# Minibinder variants against a Photorhabdus PAS domain-containing protein

The target is a PAS domain-containing protein from Photorhabdus, and the sequence used may be one domain of it. The site is an exposed β-strand edge with a helix and loops beside it. The binder, a 64-residue minibinder, pairs its fourth strand with that edge through backbone hydrogen bonds.

Target sequence: MLNIKNKQNNITPQLIYMWERSHEPWGAKDCHSRFIYANPAFYQLLNLPEDFDITGLSAGELPSSTAEYEEEFCRQDQKVIQTMQTVTSLETHLFGKNNVKQTYRCDKYPLCDENGHCIGITFHMSKAQNFSISYYHKKSSPAAMEFIPPSDILTQTE

Starting binder sequence: MELILKDPPDVDNPPEVLEQIVRELVKKGLISKSVTVKSKYGVYEVEYNGKNPESFIVTIYKKQ

This is the structural model for those sequences.
Amino acid sequence: MLNIKNKQNNITPQLIYMWERSHEPWGAKDCHSRFIYANPAFYQLLNLPEDFDITGLSAGELPSSTAEYEEEFCRQDQKVIQTMQTVTSLETHLFGKNNVKQTYRCDKYPLCDENGHCIGITFHMSKAQNFSISYYHKKSSPAAMEFIPPSDILTQTE
Amino acid sequence: MELILKDPPDVDNPPEVLEQIVRELVKKGLISKSVTVKSKYGVYEVEYNGKNPESFIVTIYKKQ
Repeated sequence: MLNIKNKQNNITPQLIYMWERSHEPWGAKDCHSRFIYANPAFYQLLNLPEDFDITGLSAGELPSSTAEYEEEFCRQDQKVIQTMQTVTSLETHLFGKNNVKQTYRCDKYPLCDENGHCIGITFHMSKAQNFSISYYHKKSSPAAMEFIPPSDILTQTE
Repeated sequence: MELILKDPPDVDNPPEVLEQIVRELVKKGLISKSVTVKSKYGVYEVEYNGKNPESFIVTIYKKQ
């Protein structure tokens, strides 16, 4: 028997089983950016107590330094909900019990009920290459990015 | 401000390539809030929000 809270009834049991066992953070929020579910990996990343109840809280109500970005997280969630398109972000913060600077990729997807109505978002985080003070742009291959402004837009230095 | 991707990374706009763009923009002081990135696969808005080098968020939106 799954020990799933009532708000999770709109998420298939198979997804919950997979998320519970994933070493990568996963979760879901409703249309008001309040948590429906977050897996153990998310708790570990934000250093939340194991018995902490995240349900119904906003990102700004979490005991995490990332709480100061509630407005940014809500804007991302609303963009997913309003456009039904995936939103991707890169986040650098001090994470975990050891407060280590790390960069994670966060992907947010529409969460829909069985009738196709959007009821919130799901999110997935995966470890990304840390931002560093080294400047990779000039060392990239010729296939890398190039700043080519329109005729009246500045160049990389000016 | 607009940036043009000369050689497209791939169809799904891989985070490593965008990460390099963001690092360069932040380093050069060319992004304080957002910048438009154009490629042959689409047009994206890249938003930067942060307090310091140890805590910030870069969000990538595909423009409608």

All structures and binding outcomes here are computed predictions rather than measurements. Each design adds binder mutations to the running best, which at first is the starting sequence.

## 1. D7L and R23N

The predicted outcome of D7L with R23N is a loss of binding. Loop residue Asp7 has no lasting contact, whereas leucine rests against target Phe147. In the binder's helix, however, Arg23 hydrogen-bonds to the backbone of target Asn130 and lies against Phe131, and the shorter asparagine does neither. The pose shifts, and the lost contacts may outweigh the new one. The starting sequence remains the running best.

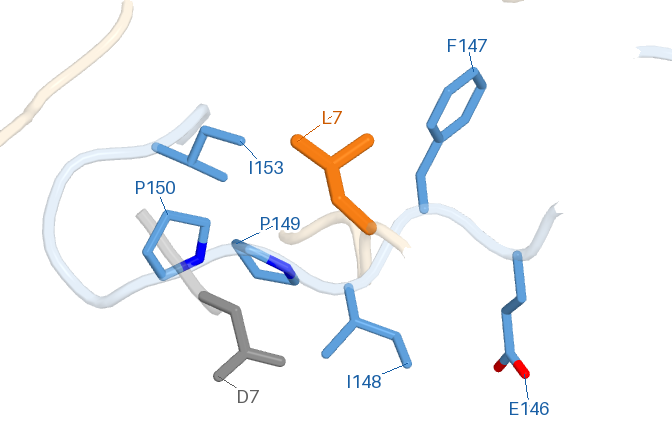
D7L near target Phe147 and Ile148, with the old binder laid onto the new pose, the old side chain gray, the new one orange and target residues blue. Here and below, any dashes link polar atoms that lie close in one sampled model; only those that persist from model to model count as bonds in the text.

## 2. E47P

In simulations of the complex, the E47P variant binds far less favorably than the running best. Glu47, in the binder's third strand, forms a salt bridge with target Arg75, while the variant cannot be placed reliably. Proline removes both the charge and a backbone NH, so it may disrupt the strand as well. The mutation is dropped.

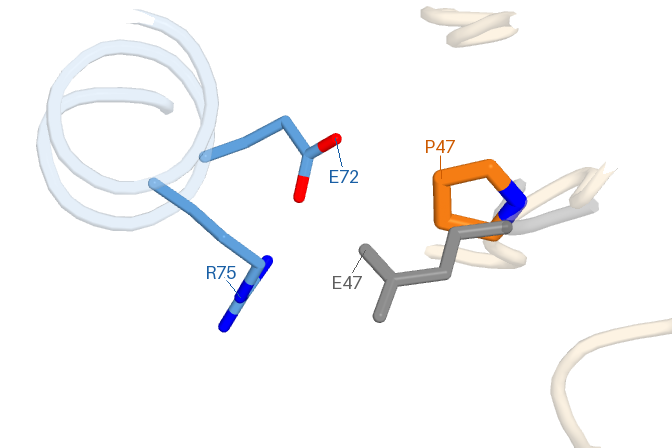
E47P beside target Glu72 and Arg75.

## 3. E19A and Y61Q

Together, E19A and Y61Q are predicted to strengthen binding greatly. Helix position 19 touches target Leu90 with either side chain, but alanine spares that hydrophobic surface a nearby charge. In the fourth strand, Tyr61 lies against target Lys79 and Val87; glutamine keeps the Val87 contact and hydrogen-bonds to target Thr83.

The binder also repositions, giving up some contacts while its Glu16 gains a salt bridge to target Arg105. Neither mutation can be credited alone, and both enter the running best.

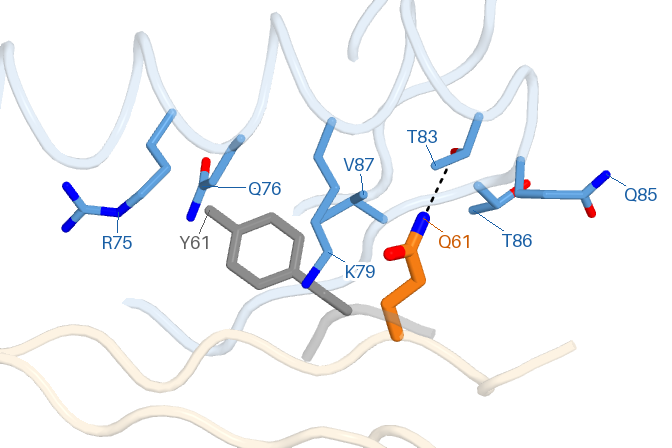
Y61Q among target Lys79, Thr83 and Val87.

## 4. I4T and K6Y

When I4T and K6Y are modeled, the complex is strongly destabilized. Binder Ile4, in the first strand, and Lys6, just beyond it, pair with the backbone of target Glu146 and Ala144. Ile4 also touches target Ile148, and Lys6 forms a salt bridge with Glu146. Afterward, Thr4 only grazes the target and Tyr6 sits against target His137. The lost pairing may contribute, and neither mutation is kept.

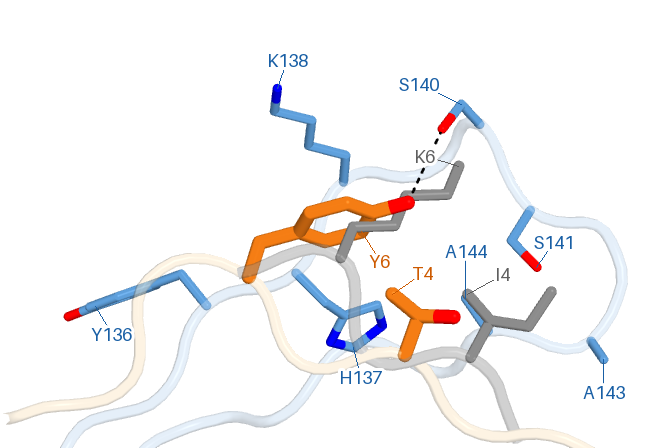
K6Y and I4T near target His137, Ser141 and Ala144.

## 5. L5V and E16D

The prediction for L5V with E16D is sharply reduced binding. First-strand position 5 trades target Met145 for Phe147. In the helix, Glu16 forms a salt bridge with target Arg105 and a hydrogen bond to the backbone of target Gln129. Aspartate still touches Arg105 but makes neither bond, plausibly because it is one carbon shorter. The running best stands.

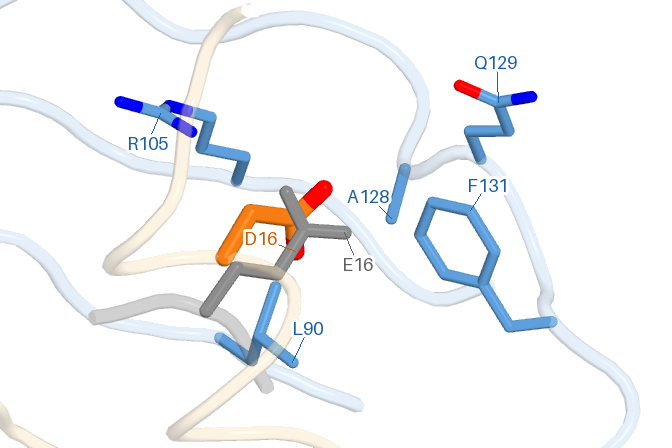
E16D with target Leu90, Arg105 and Gln129.

## 6. P8L

The computed outcome of P8L is a gain in binding. Loop residue Pro8 just brushes target Tyr136, leucine finds no lasting partner, and binder Glu24 loses its contact with target Ile133. These contacts do not explain the gain. P8L joins the running best.

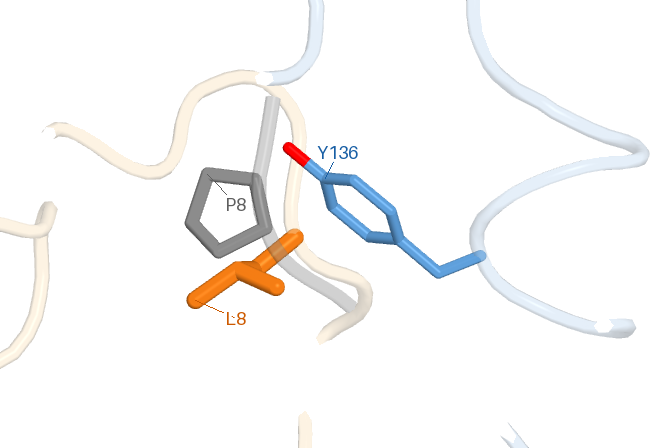
P8L near target Tyr136.

## 7. I4D and E54D

In simulations, the variant with I4D and E54D binds about as favorably as the running best. Asp4 gives up isoleucine's contact with target Glu146, and binder Lys6 loses its salt bridge to the same residue. In the loop before the fourth strand, Asp54 stays against target Leu94 and adds a salt bridge to target Lys101. These changes may cancel, or each may matter little. Neither mutation is carried forward.

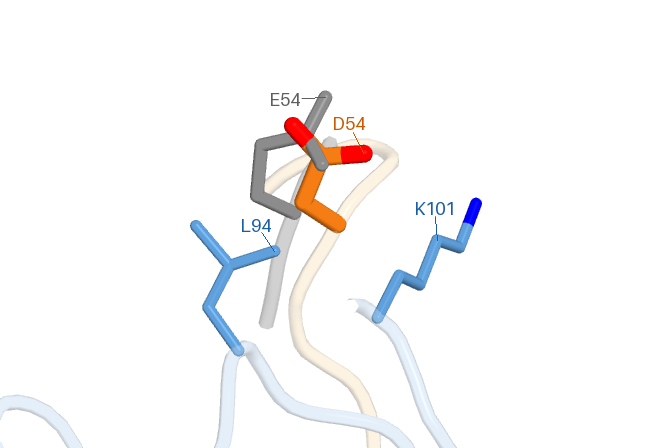
E54D beside target Leu94 and Lys101.

## 8. K6M and F56N

K6M with F56N is predicted to weaken binding greatly. Met6 cannot keep lysine's salt bridge to target Glu146. In the fourth strand, Asn56 retains the backbone bond to target Thr92 but loses the ring's packing against Thr92 and Lys101. The pose changes, and binder Glu16 and Gln20 lose contacts too. Since the same salt bridge disappears in design 7 without a net cost, the wider rearrangement may matter more. Both mutations are dropped.

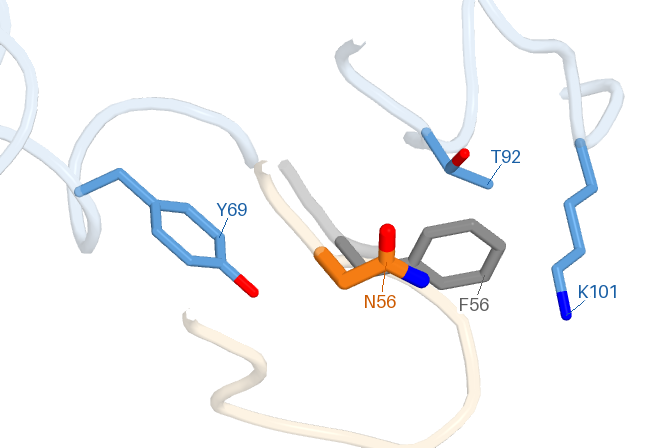
F56N with target Tyr69, Thr92 and Lys101.

## 9. L3T, N13D and N49I

Modeling L3T, N13D and N49I gives a destabilized complex. First-strand Thr3 loses leucine's contact with target Phe147, while loop residue Asp13 turns a glancing contact with target Arg105 into a salt bridge. Third-strand Ile49 lies against target Tyr69 and Glu72 but lacks asparagine's hydrogen bond to Glu72. That target carboxylate gains a bond from binder Thr59, yet loses its salt bridge with binder Lys51 and sits near binder Glu47, possibly a poor exchange. The running best is unchanged.

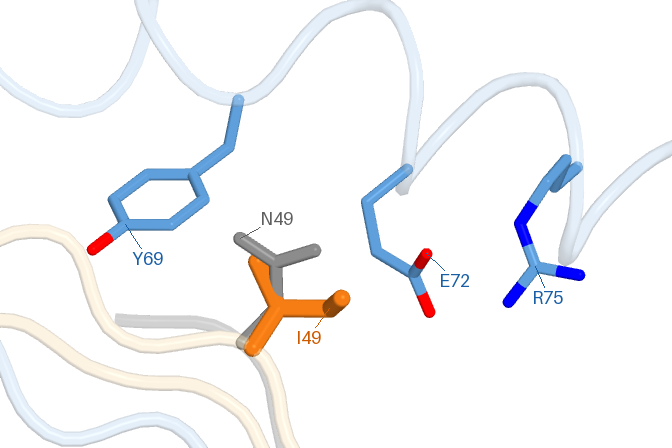
N49I near target Tyr69, Glu72 and Arg75.

## 10. L8I, G50E and I57S

For L8I, G50E and I57S, the prediction is essentially no effect on binding. Ile8 gains contact with target Tyr136, and loop position 50 only skims target Tyr69, before and after. Fourth-strand Ile57 nestles among target Tyr69, Phe73, Glu91 and His93. Serine keeps the Tyr69 contact and hydrogen-bonds to target Gln76 and Glu91, which may offset its reduced packing. None of these mutations is kept.

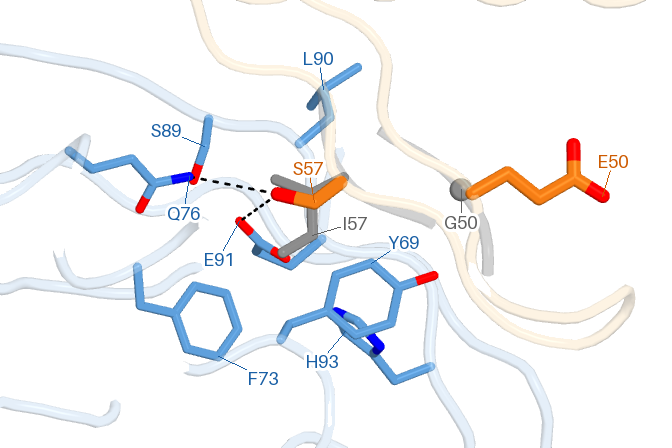
I57S and G50E with target Tyr69, Phe73, Gln76 and Glu91.

## 11. V58K

The predicted outcome of V58K is a large loss of binding. Val58, midway along the fourth strand, pairs with the backbone of target Leu90, and the variant has no dependable placement on the target. Valine's β-branched side chain favors strand geometry, so a long, charged replacement may unsettle the pairing strand. Valine stays.

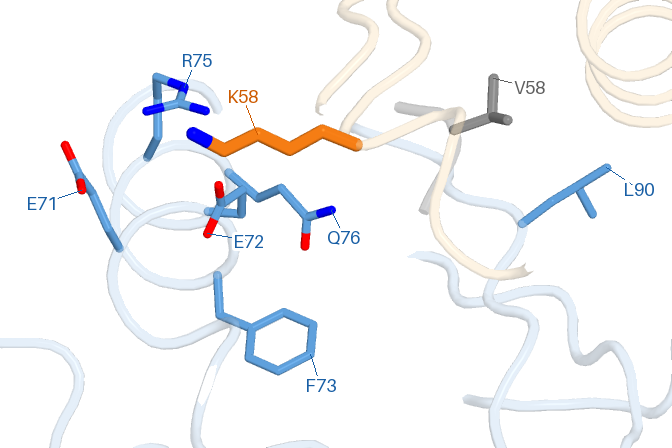
V58K laid onto the earlier design's pose, with target Glu72, Gln76 and Leu90.

## 12. E2F and I21V

The simulated variant with E2F and I21V binds far less favorably than the running best. First-strand position 2 makes no persistent contact as either residue. In the helix, Ile21 touches target Ile133, whereas valine touches Phe131. So small a contact change does not account for so large a drop. Both mutations are discarded.

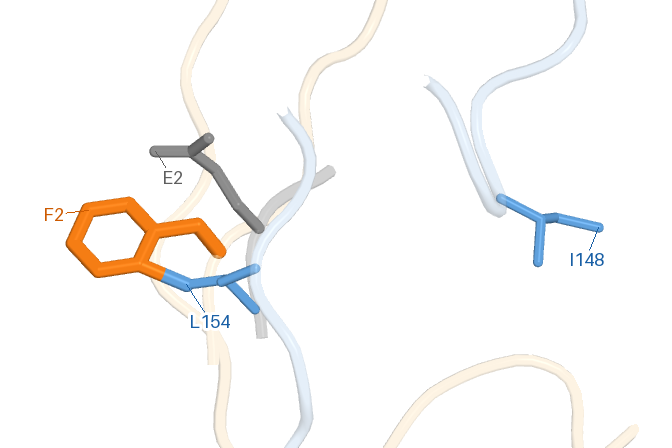
E2F with target Ile148 and Leu154.

## 13. P9D and V58M

P9D with V58M is predicted to weaken binding substantially. Loop position 9 has no regular target partner before or after, and Met58 keeps the backbone bond to target Leu90. The binder nevertheless moves: its Pro15 leaves target Thr88, and its Glu16 loses the salt bridge to target Arg105, which now hydrogen-bonds to binder Asn13. This fits a preference for β-branching at position 58, though P9D may share responsibility. The running best stands.

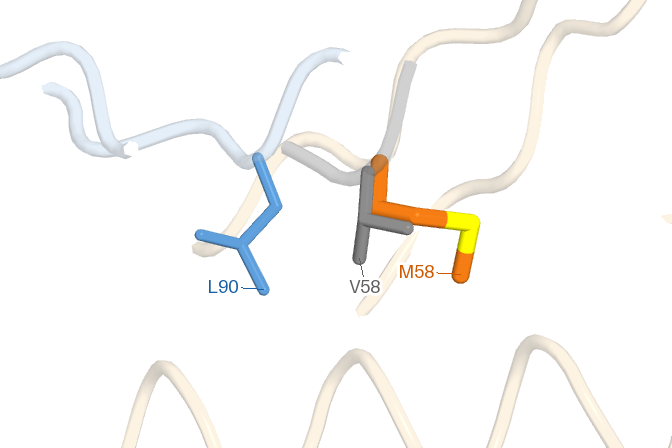
V58M beside target Leu90.

## 14. V11F, F56D and I57V

When V11F, F56D and I57V are modeled, the complex is stabilized. Loop position 11 has no lasting contact either way. Asp56 keeps the backbone pairing with target Thr92 and replaces the ring's packing with a hydrogen bond to that threonine. Val57 retains target Tyr69 and Glu91 but no longer reaches Phe73 or His93, and binder Asn52 gains a hydrogen bond to target Glu68.

The new polar contacts may more than repay the lost bulk, although no mutation is tested alone. The result also suggests that losing the Phe56 ring does not by itself explain design 8. All three enter the running best.

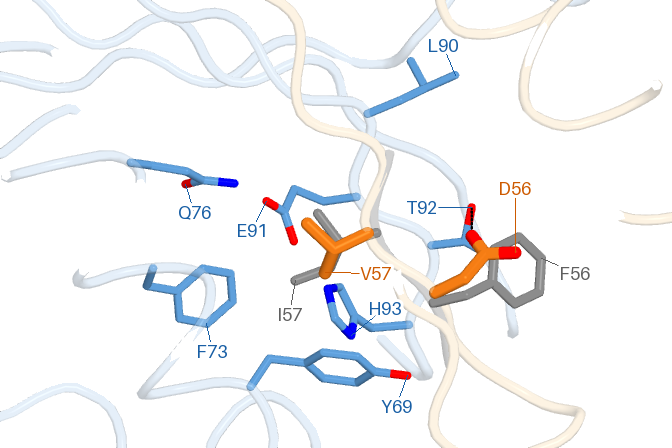
I57V and F56D with target Tyr69, Glu91, Thr92 and His93.

## 15. N13F and L30H

The prediction for N13F with L30H is greatly reduced binding. Both sit in binder loops, where Asn13 hydrogen-bonds to target Gln129 and Leu30 lightly touches target Tyr135. Phenylalanine's side chain cannot make such a bond, but the variant's position is too uncertain to assign a cause. Neither mutation is kept.

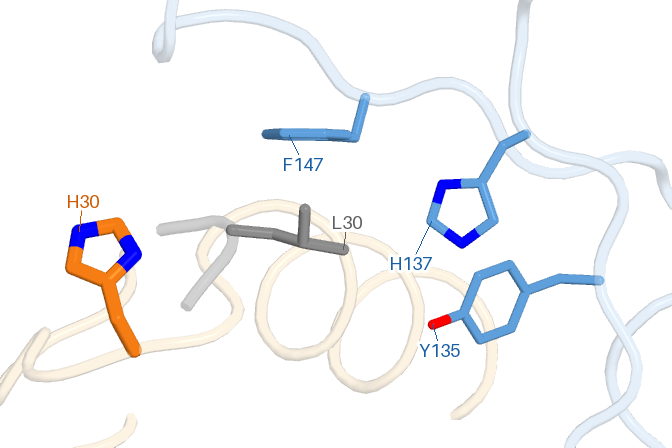
L30H laid onto the earlier design's pose, near target Tyr135, His137 and Phe147.

## 16. K6R

The computed outcome of K6R is no real change in binding. In the current running best, Lys6 has no stable partner. Arginine forms a salt bridge with target Glu146 and hydrogen bonds with target Tyr136, Ala143 and Ala144. That these bring no benefit suggests this stretch of the target contributes little in this pose. Lysine stays.

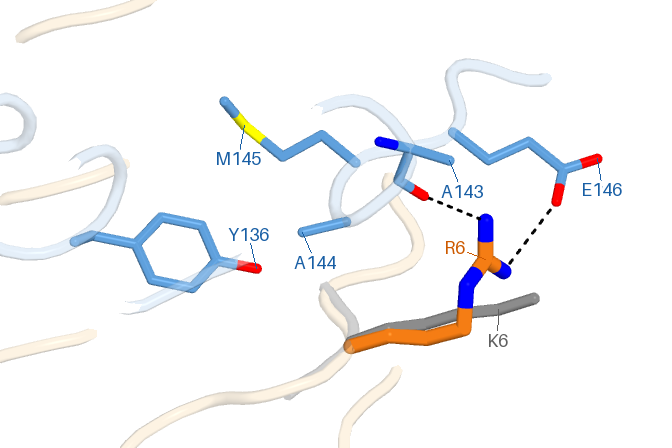
K6R near target Tyr136, Ala144 and Glu146, with the old binder laid onto the new pose.

## 17. L3V and E47D

In simulations, the variant with L3V and E47D binds about as favorably as the running best. Val3 loses leucine's contact with target Phe147, and Asp47 forms its salt bridge with target Lys79 instead of Arg75. With both positive residues on one face of the target helix, either acid can apparently find a partner. Neither mutation is carried forward.

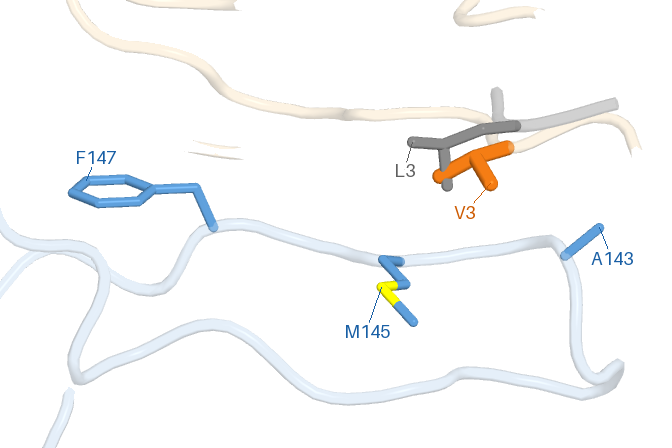
L3V with target Ala143, Met145 and Phe147.

## The overall best design

Design 14 is the overall best, with predicted binding far stronger than that of the start and a confidently modeled interface. It carries P8L, V11F, E19A, F56D, I57V and Y61Q.

Final binder sequence: MELILKDLPDFDNPPEVLAQIVRELVKKGLISKSVTVKSKYGVYEVEYNGKNPESDVVTIQKKQ

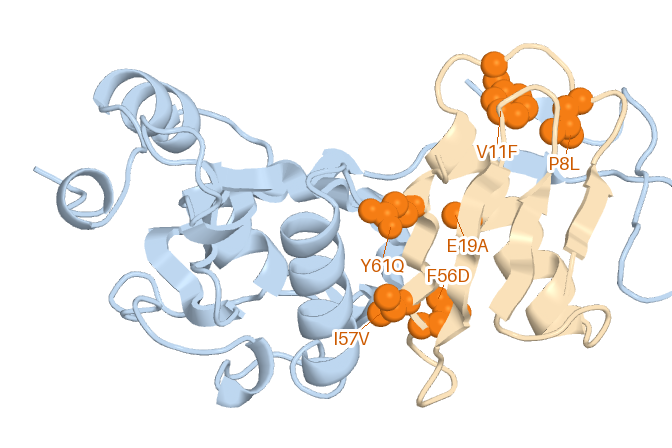
The whole final complex, with the target pale blue, the binder pale orange and side chains that differ from the start as orange spheres.

## What the target wants from a binder

The predictions favor a strand whose positions 56, 58 and 60 pair with the backbone of target Thr92, Leu90 and Thr88. Valine is the preferred residue among those tried at 58. Nearby, bulk appears optional: the best design has aspartate at 56, valine at 57, and threonine and glutamine at 59 and 61, which hydrogen-bond to target Gln76 and Thr83.

On the binder's helix, the favored combination is a small residue at 19 against target Leu90 and a glutamate at 16, long enough to bridge to target Arg105. Facing the target helix, the predictions favor an acid at 47 and, more tentatively, a polar residue at 49. Most of these preferences are inferred from combined mutations, though leucine over proline at 8 is an isolated gain.

The predictions argue most directly against proline at 47 and lysine at 58, and also against combinations that break the Glu16 salt bridge. Extra contacts from binder position 6 to the region around target Glu146 bring no predicted gain on their own.